# Side-chain swaps in an antibody against a Rhodococcus monooxygenase

The starting design is an antibody Fv that sits on a mostly helical patch of its target, an antibiotic biosynthesis monooxygenase from Rhodococcus. Every structure and binding effect described here is computed, not measured.

Target: MKYIRLNGRMTFEPKHFEEVAKICHINAEDARQHPGLLEYSFWANAAKDTIYIHEHYADNDALINHLNNMNSGAVTRLLELVTLGTMECAAEDCPETRAALEAFGSPVNYYTPLARR

Starting design: VH: EVQLVESGGGLVQPGGSLRLSCAASGFLLIFAAMNWVRQAPGKGLEWVGEIEDVKGGGTTHYAESVKGRFTISRDDSKNSLYLQMNSLKTEDTAVYYCARIDNYDIKTGYSFNLESPWGQGTTVTVSS VL: DIVMTQTPLSLSVTPGQPASISCKSSQSLVYSNGNTLLNWVLQKPGQSPQRLIYEASNRSSGVPDRFSGSGSGTDFTLKISRVEAEDVGVYYCMQTLEGPTFGQGTKLEIK

Here is the predicted structure of the unmutated complex.
């Protein structure tokens, strides 16, 4: 019941697609070493100007560990090339999770559990 | 747009204290190693110190000339960097710049062409 | 501490002519992954410093291709193939292998 799911989008000029995609591959590969990171995937649209991001964490500690161990150069370069859209966060309400996500700097919409199978 | 803006400079007597601020926009300080660099009147650039990014635990490092007197800190919620200067000496008189100095590509084997922004500088004068 | 030594300290150039600046480090700037941690920085009159070259030979975004960096280990060179009036200022080499240190600066002027 402590799983955290994040979904987001980043948009960018199509001329940057090749570099953005390389950074996404670097970030995905680096994240293989992050404990409790259950899903970390990047999905491109046909126009190559938008990437959907899907993230799934076992708990708040996994999220915080991922944020603290991201490749800083890759993240910094990515943010020079893209505009981050609002993140959609589905998780149990947790002030520590909110604080960690707010420090990341993109707007977040928060959703708490209602129903699940 | 990546931007750095320093503030807090001024006139201070020897032995005094001053706190400089650097506001960042267009990037997140939590993911950046940040530096203070100074330039005395008519002189070259001199590194003052750095604070590492979140992956480096926010560890600080200082030039020997300022160690024990200067403290670098940041407030990630305000995306701001600070330099606390204590026990100021006349040789601390300089324009102080905050800067993101790029060396991230040494960690990944991938060469990132990161922007390397410098602020406009803020002047500190230490004089009787 | 890694000492950076630049030559010449001053350079006066006729527009359209080449310029060359040398930088020597007191120890190798090659990091364990093979990258060379040497940057070139320009400070134009009345302006903040700006990076021109990173990793010894890579031009920063927006830097004209008339600027080129070369060298390895301890010996580095910045070349401007055809100097223009906008190139005036002070050029610094800077190492980032450890806490950054700068050369003394080379002032470029138009003759």

HC and LC denote the antibody's heavy and light chains, each numbered sequentially. The starting contacts all come from HC. In CDR-H1, HC Leu28 and Phe31 lie against a hydrophobic patch around target Phe104, while HC Asp53 in CDR-H2 hydrogen-bonds to target Ser72. CDR-H3 covers target Ile26 and the stretch from Asn71 to Glu80.

Each design is made from, and compared with, the best so far, called the template.

## HC F31Y

What does a hydroxyl add to this CDR-H1 ring?

Prediction: F31Y is predicted to stabilize the complex. Like phenylalanine, HC Tyr31 rests against target Met70, Ser72, Val75 and Phe104, with a backbone hydrogen bond to Thr76. It also touches target Leu67 and hydrogen-bonds to its backbone, probably anchoring the ring. Elsewhere, HC Thr108 gains a hydrogen bond to target Asn71. This design becomes the template.

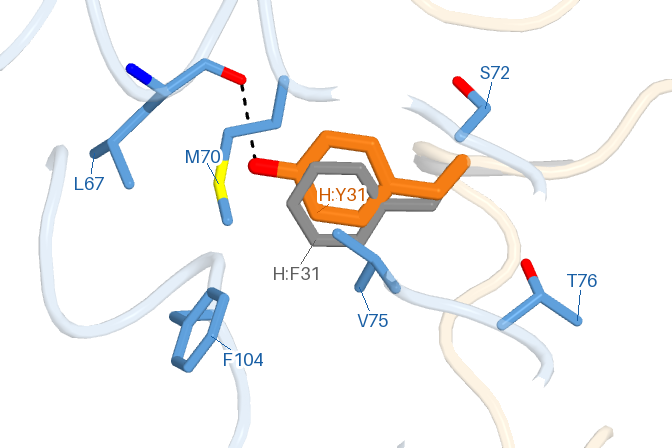
HC F31Y, with the old side chain gray, the new one orange, and target Leu67, Met70, Ser72, Val75, Thr76 and Phe104 blue. These views use one predicted model apiece and draw its polar contacts as dashes; only those that persist from model to model count as bonds in the text.

## HC N113D

Does a negative charge suit this CDR-H3 position?

Prediction: N113D leaves predicted affinity about the same, and the template stays. Both residues hydrogen-bond to target Arg77 through their backbone, which may be why the side chain matters little.

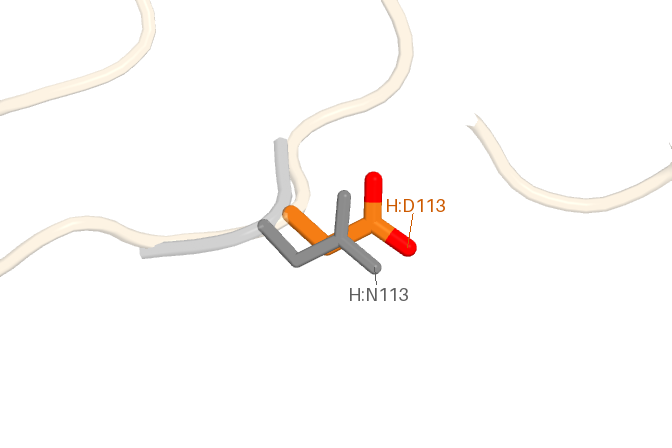
HC N113D, with no target residue near enough to draw.

## HC Y110F

What happens when this tyrosine loses its hydroxyl?

Prediction: Y110F is predicted to be tolerated, but is not kept. HC Tyr110 leans on target Ile26, whereas phenylalanine only grazes target Asn71. The lost packing appears to count for little.

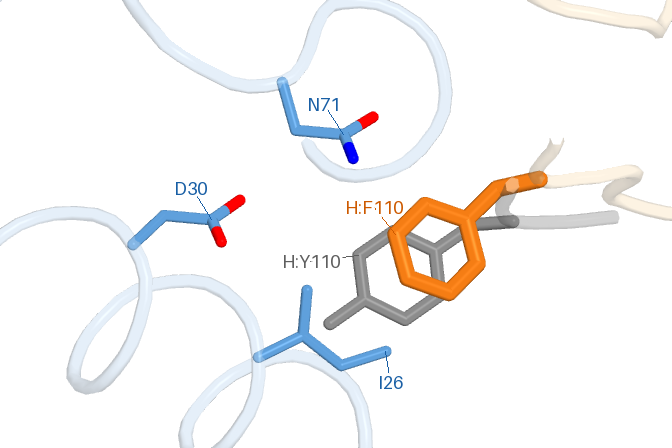
HC Y110F beside target Ile26, Asp30 and Asn71.

## HC L28N + T108S

How do an amide in CDR-H1 and a smaller side chain in CDR-H3 fare together?

Prediction: L28N + T108S is a poorer predicted binder and is dropped. HC Asn28 hardly reaches target Leu79 and Phe104, which leucine sits against, and HC Ser108 loses threonine's hydrogen bond to target Asn71. Either loss could be responsible.

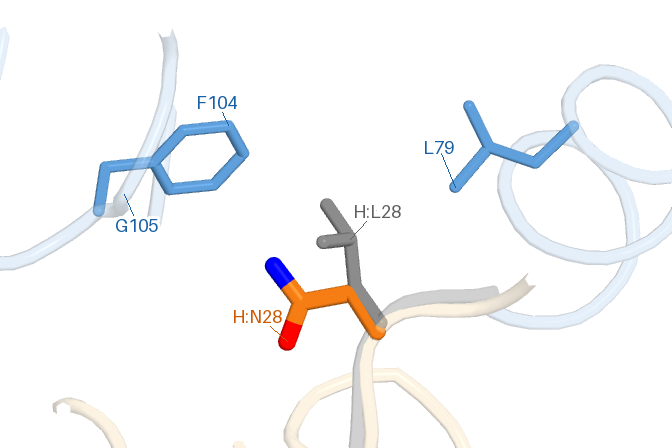
HC L28N near target Leu79, Phe104 and Gly105.

## HC I30R

What does a long, charged side chain do here?

Prediction: With I30R, predicted affinity increases. HC Ile30 has no lasting contact with the target, while arginine hydrogen-bonds to target Asn68, plausibly thanks to its reach and polar tip. HC Arg30 joins the template.

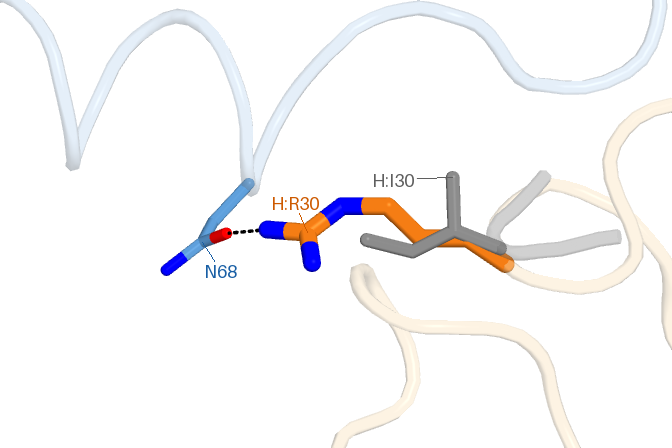
HC I30R next to target Asn68.

## HC R100D

What follows from reversing this CDR-H3 charge?

Prediction: R100D is predicted to destabilize the complex severely and is discarded. HC Arg100 forms a salt bridge with target Glu80, but the short, negative aspartate finds no steady partner. A new bridge from HC Lys107 to target Asp30 evidently cannot compensate.

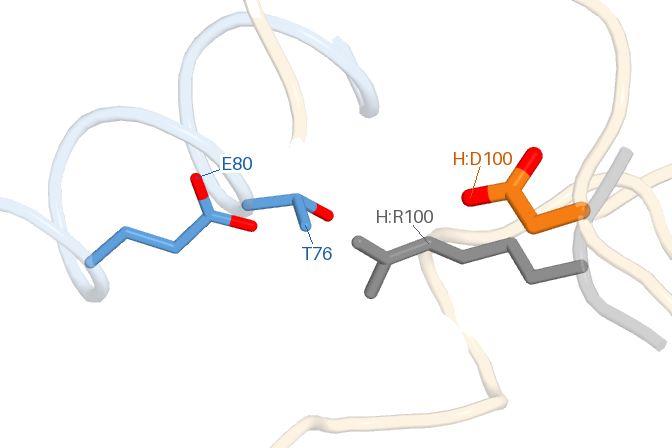
HC R100D with target Thr76 and Glu80.

## HC Y31F

How does phenylalanine compare now that HC Arg30 is present?

Prediction: Y31F lowers predicted affinity, so tyrosine stays. The ring keeps its packing, but the hydrogen bonds to target Thr76 and the Leu67 backbone disappear. This supports a role for the hydroxyl.

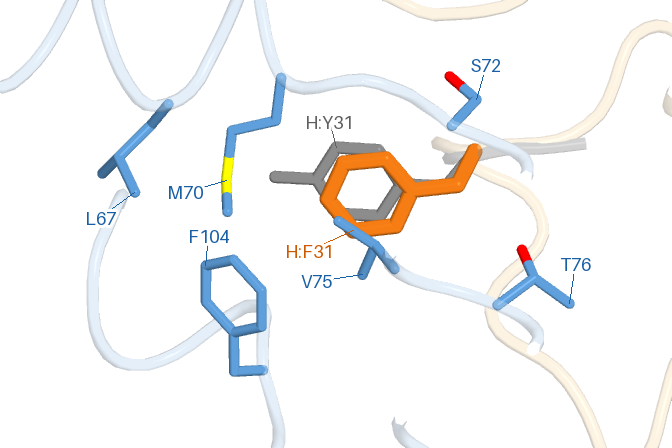
HC Y31F among target Leu67, Met70, Val75, Thr76 and Phe104.

## HC R30H

Can histidine stand in for arginine?

Prediction: R30H gives a poorer predicted binder, and arginine remains. Both residues hydrogen-bond to target Asn68, so the contacts do not explain the difference.

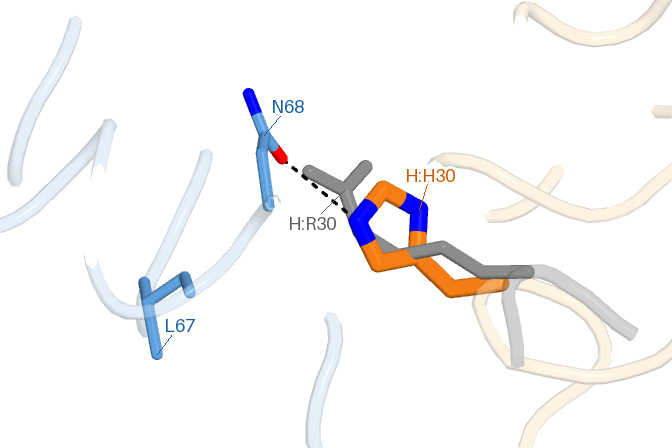
HC R30H beside target Leu67 and Asn68.

## HC Y110D

What if a small acid replaces this ring?

Prediction: Y110D is predicted to be roughly neutral, and the template is unchanged. In the current template, HC Tyr110 touches target Lys22 and Ile26 and hydrogen-bonds to the lysine. Aspartate trades these contacts for a hydrogen bond to target Asn71.

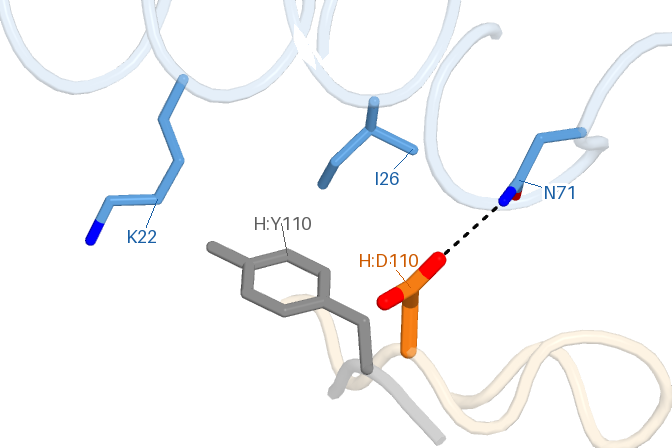
HC Y110D with target Lys22, Ile26 and Asn71.

## HC Y31F + F112L

What comes of trimming two aromatic residues at once?

Prediction: Y31F + F112L is predicted to be highly damaging and is not kept. HC Phe31 again lacks the bond to the target Leu67 backbone. HC Phe112 spans target Ile26, Asn71, Gly73, Ala74 and Arg77, whereas leucine retains only Ala74, although HC Leu114 picks up target Gly73. Since Y31F alone costs less, losing the broad ring at HC 112 probably adds to the damage.

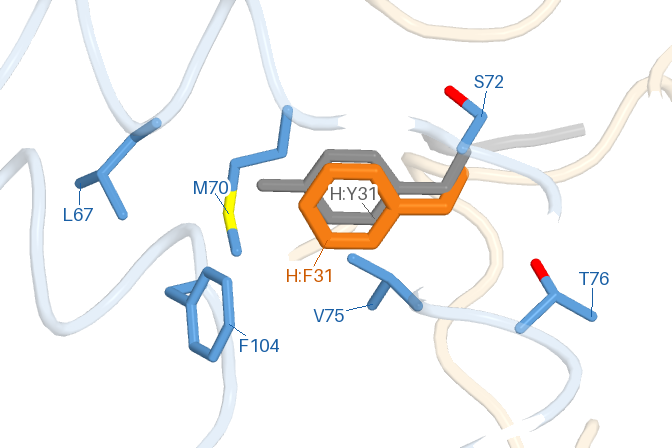
HC Y31F, one swap of the pair, with target Leu67, Met70, Ser72 and Phe104.

## HC Y31S

Can a hydroxyl serve without the ring?

Prediction: With Y31S, predicted affinity is far lower, and tyrosine stays. The complex cannot be modelled reliably, so serine's contacts are unknown. It is presumably too short to fill the space by target Met70, Val75 and Phe104 or to reach Leu67.

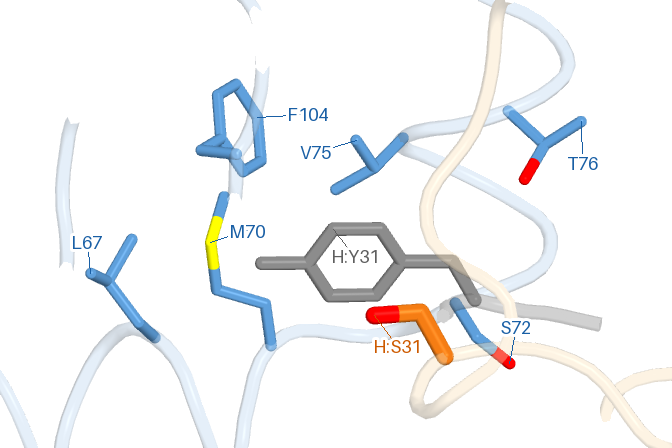
HC Y31S with target Leu67, Met70, Val75 and Phe104.

## HC Y110I

How does a branched hydrophobic residue compare with tyrosine?

Prediction: Y110I is predicted to be tolerated, without displacing the template. Isoleucine keeps contact with target Ile26 and gives up Lys22. With phenylalanine and aspartate also neutral, HC 110 looks permissive.

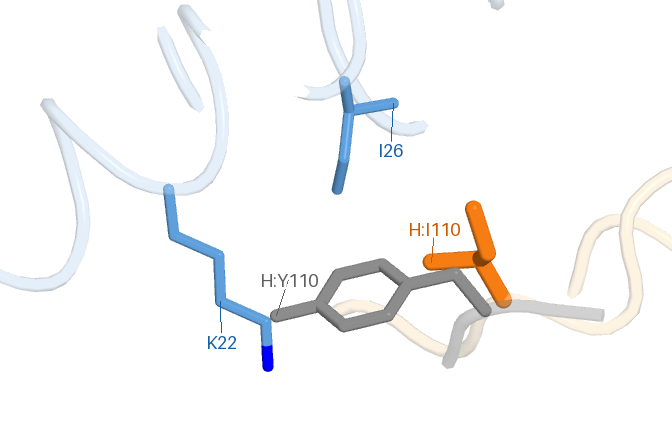
HC Y110I near target Lys22 and Ile26.

## HC R100Y

What does an uncharged ring do in this arginine's place?

Prediction: R100Y sharply decreases predicted affinity and is discarded. Tyrosine rests on target Thr76, but the salt bridge to Glu80 is gone, as is HC Tyr31's backbone bond to target Thr76. Both replacements at HC 100 remove the bridge, suggesting that the charge pair matters.

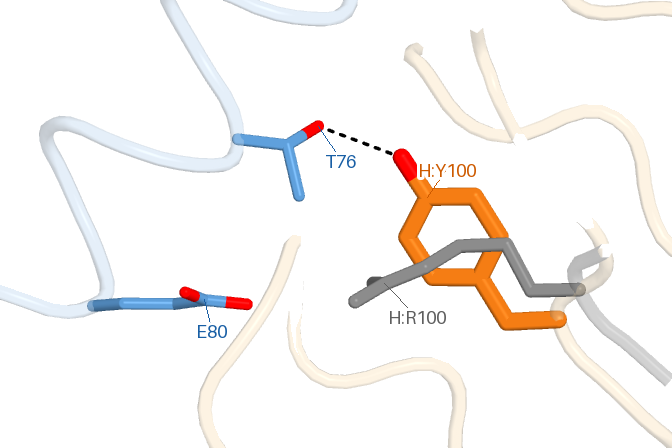
HC R100Y beside target Thr76 and Glu80.

## HC E115R

What about a second positive charge near target Glu80?

Prediction: E115R is predicted to destabilize the complex, so glutamate remains. HC Glu115 lies against target Glu80 despite their like charges. Arginine removes that pairing, keeps the packing and makes a backbone hydrogen bond to the same residue. These contacts leave the outcome unexplained.

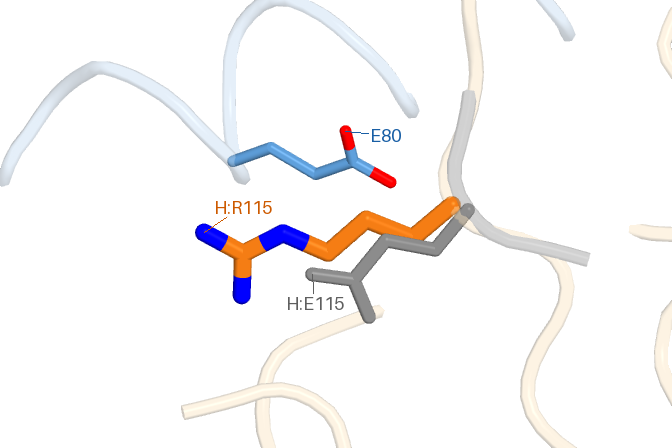
HC E115R next to target Glu80.

## HC D105Y + I106D

What happens when a ring enters CDR-H3 and the acid shifts one place along?

Prediction: D105Y + I106D is predicted to be advantageous. HC Asp105 hydrogen-bonds to target Asn71, and tyrosine does so through its backbone. HC Asp106 touches target Ile26, where isoleucine has no regular contact. HC Tyr104 also gains packing against target Ser72 and Gly73, and HC Phe112 against target Ile23. The loop may settle more closely as a whole, though neither swap can be credited alone. Both enter the template.

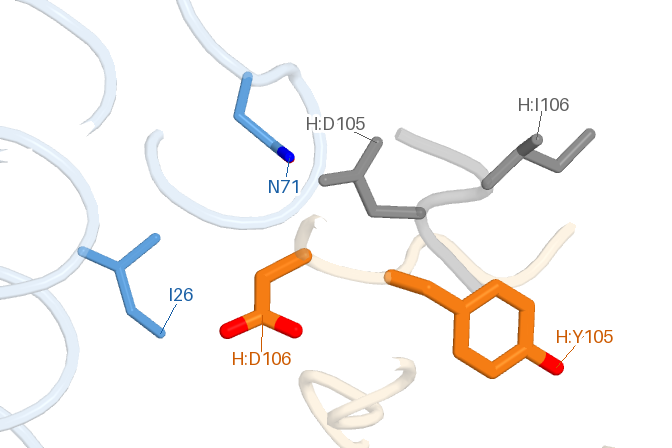
HC D105Y + I106D with target Ile26 and Asn71.

## HC K55N

How does a short amide behave in CDR-H2?

Prediction: K55N leaves predicted affinity essentially level and is not adopted. HC Lys55 lies against target Asn69. Asparagine instead hydrogen-bonds to the backbone of target Asn68, Met70 and Ser72, and to the Ser72 side chain. HC Tyr31 loses contact with target Met70, which may offset these bonds.

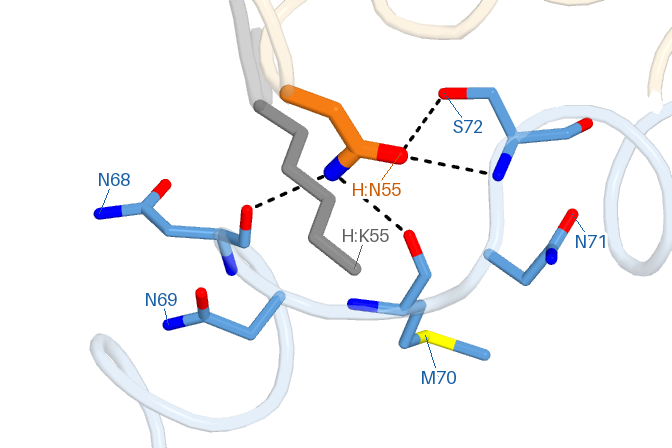
HC K55N along target Asn68 to Ser72.

## HC L114F

Does a larger hydrophobic side chain change anything here?

Prediction: L114F is a comparable predicted binder, and the template stands. Both residues cover target Gly73, Thr76 and Arg77, so the ring finds no new partner. Packing is lost between HC Asp53 and target Ser72, and between HC Phe112 and target Ile23, at no clear cost.

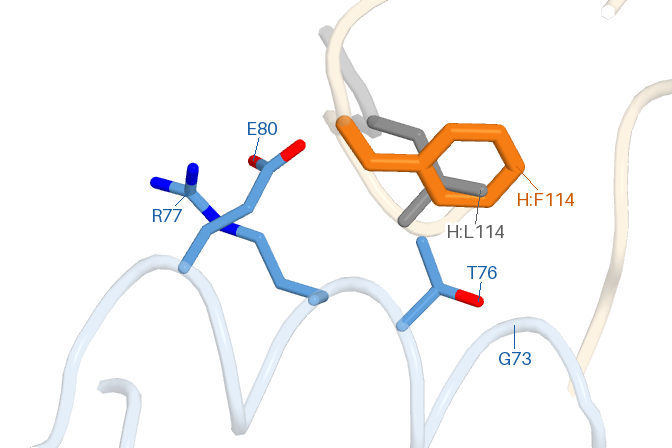
HC L114F beside target Gly73, Thr76, Arg77 and Glu80.

## HC I30R + F31Y + D105Y + I106D

The top-ranked design carries these four swaps, with LC unchanged. Its predicted affinity is far higher than that of the starting design, and its interface is modelled with confidence.

Final design: VH: EVQLVESGGGLVQPGGSLRLSCAASGFLLRYAAMNWVRQAPGKGLEWVGEIEDVKGGGTTHYAESVKGRFTISRDDSKNSLYLQMNSLKTEDTAVYYCARIDNYYDKTGYSFNLESPWGQGTTVTVSS VL: DIVMTQTPLSLSVTPGQPASISCKSSQSLVYSNGNTLLNWVLQKPGQSPQRLIYEASNRSSGVPDRFSGSGSGTDFTLKISRVEAEDVGVYYCMQTLEGPTFGQGTKLEIK

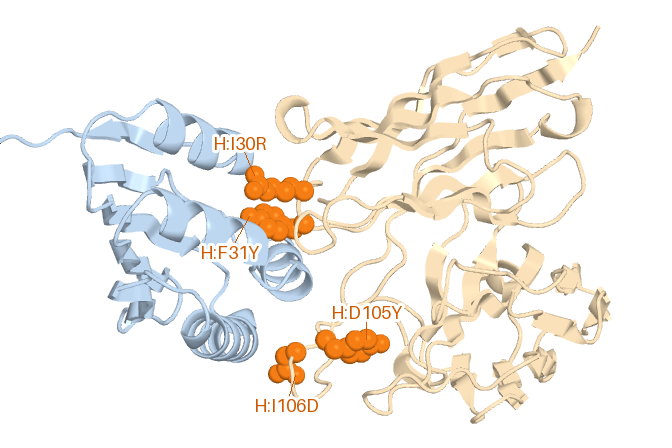
The whole final complex, with the target pale blue, the antibody pale orange and the side chains that differ from the start as orange spheres.

## What this target wants from a binder

The predictions favor tyrosine at HC 31, with a ring for target Met70, Val75 and Phe104 and a hydroxyl for the Leu67 backbone. They favor arginine at HC 100 opposite target Glu80, and arginine over isoleucine or histidine at HC 30 beside target Asn68. Phenylalanine at HC 112 probably helps by spanning two target helices, and HC Tyr105 and Asp106 are favored as a pair.

HC 110 accepts varied chemistry, and the single alternatives tried at HC 55, 113 and 114 are neutral. The predictions argue against shrinking HC 31, breaking the HC 100 salt bridge, placing arginine at HC 115, or combining HC Asn28 with Ser108.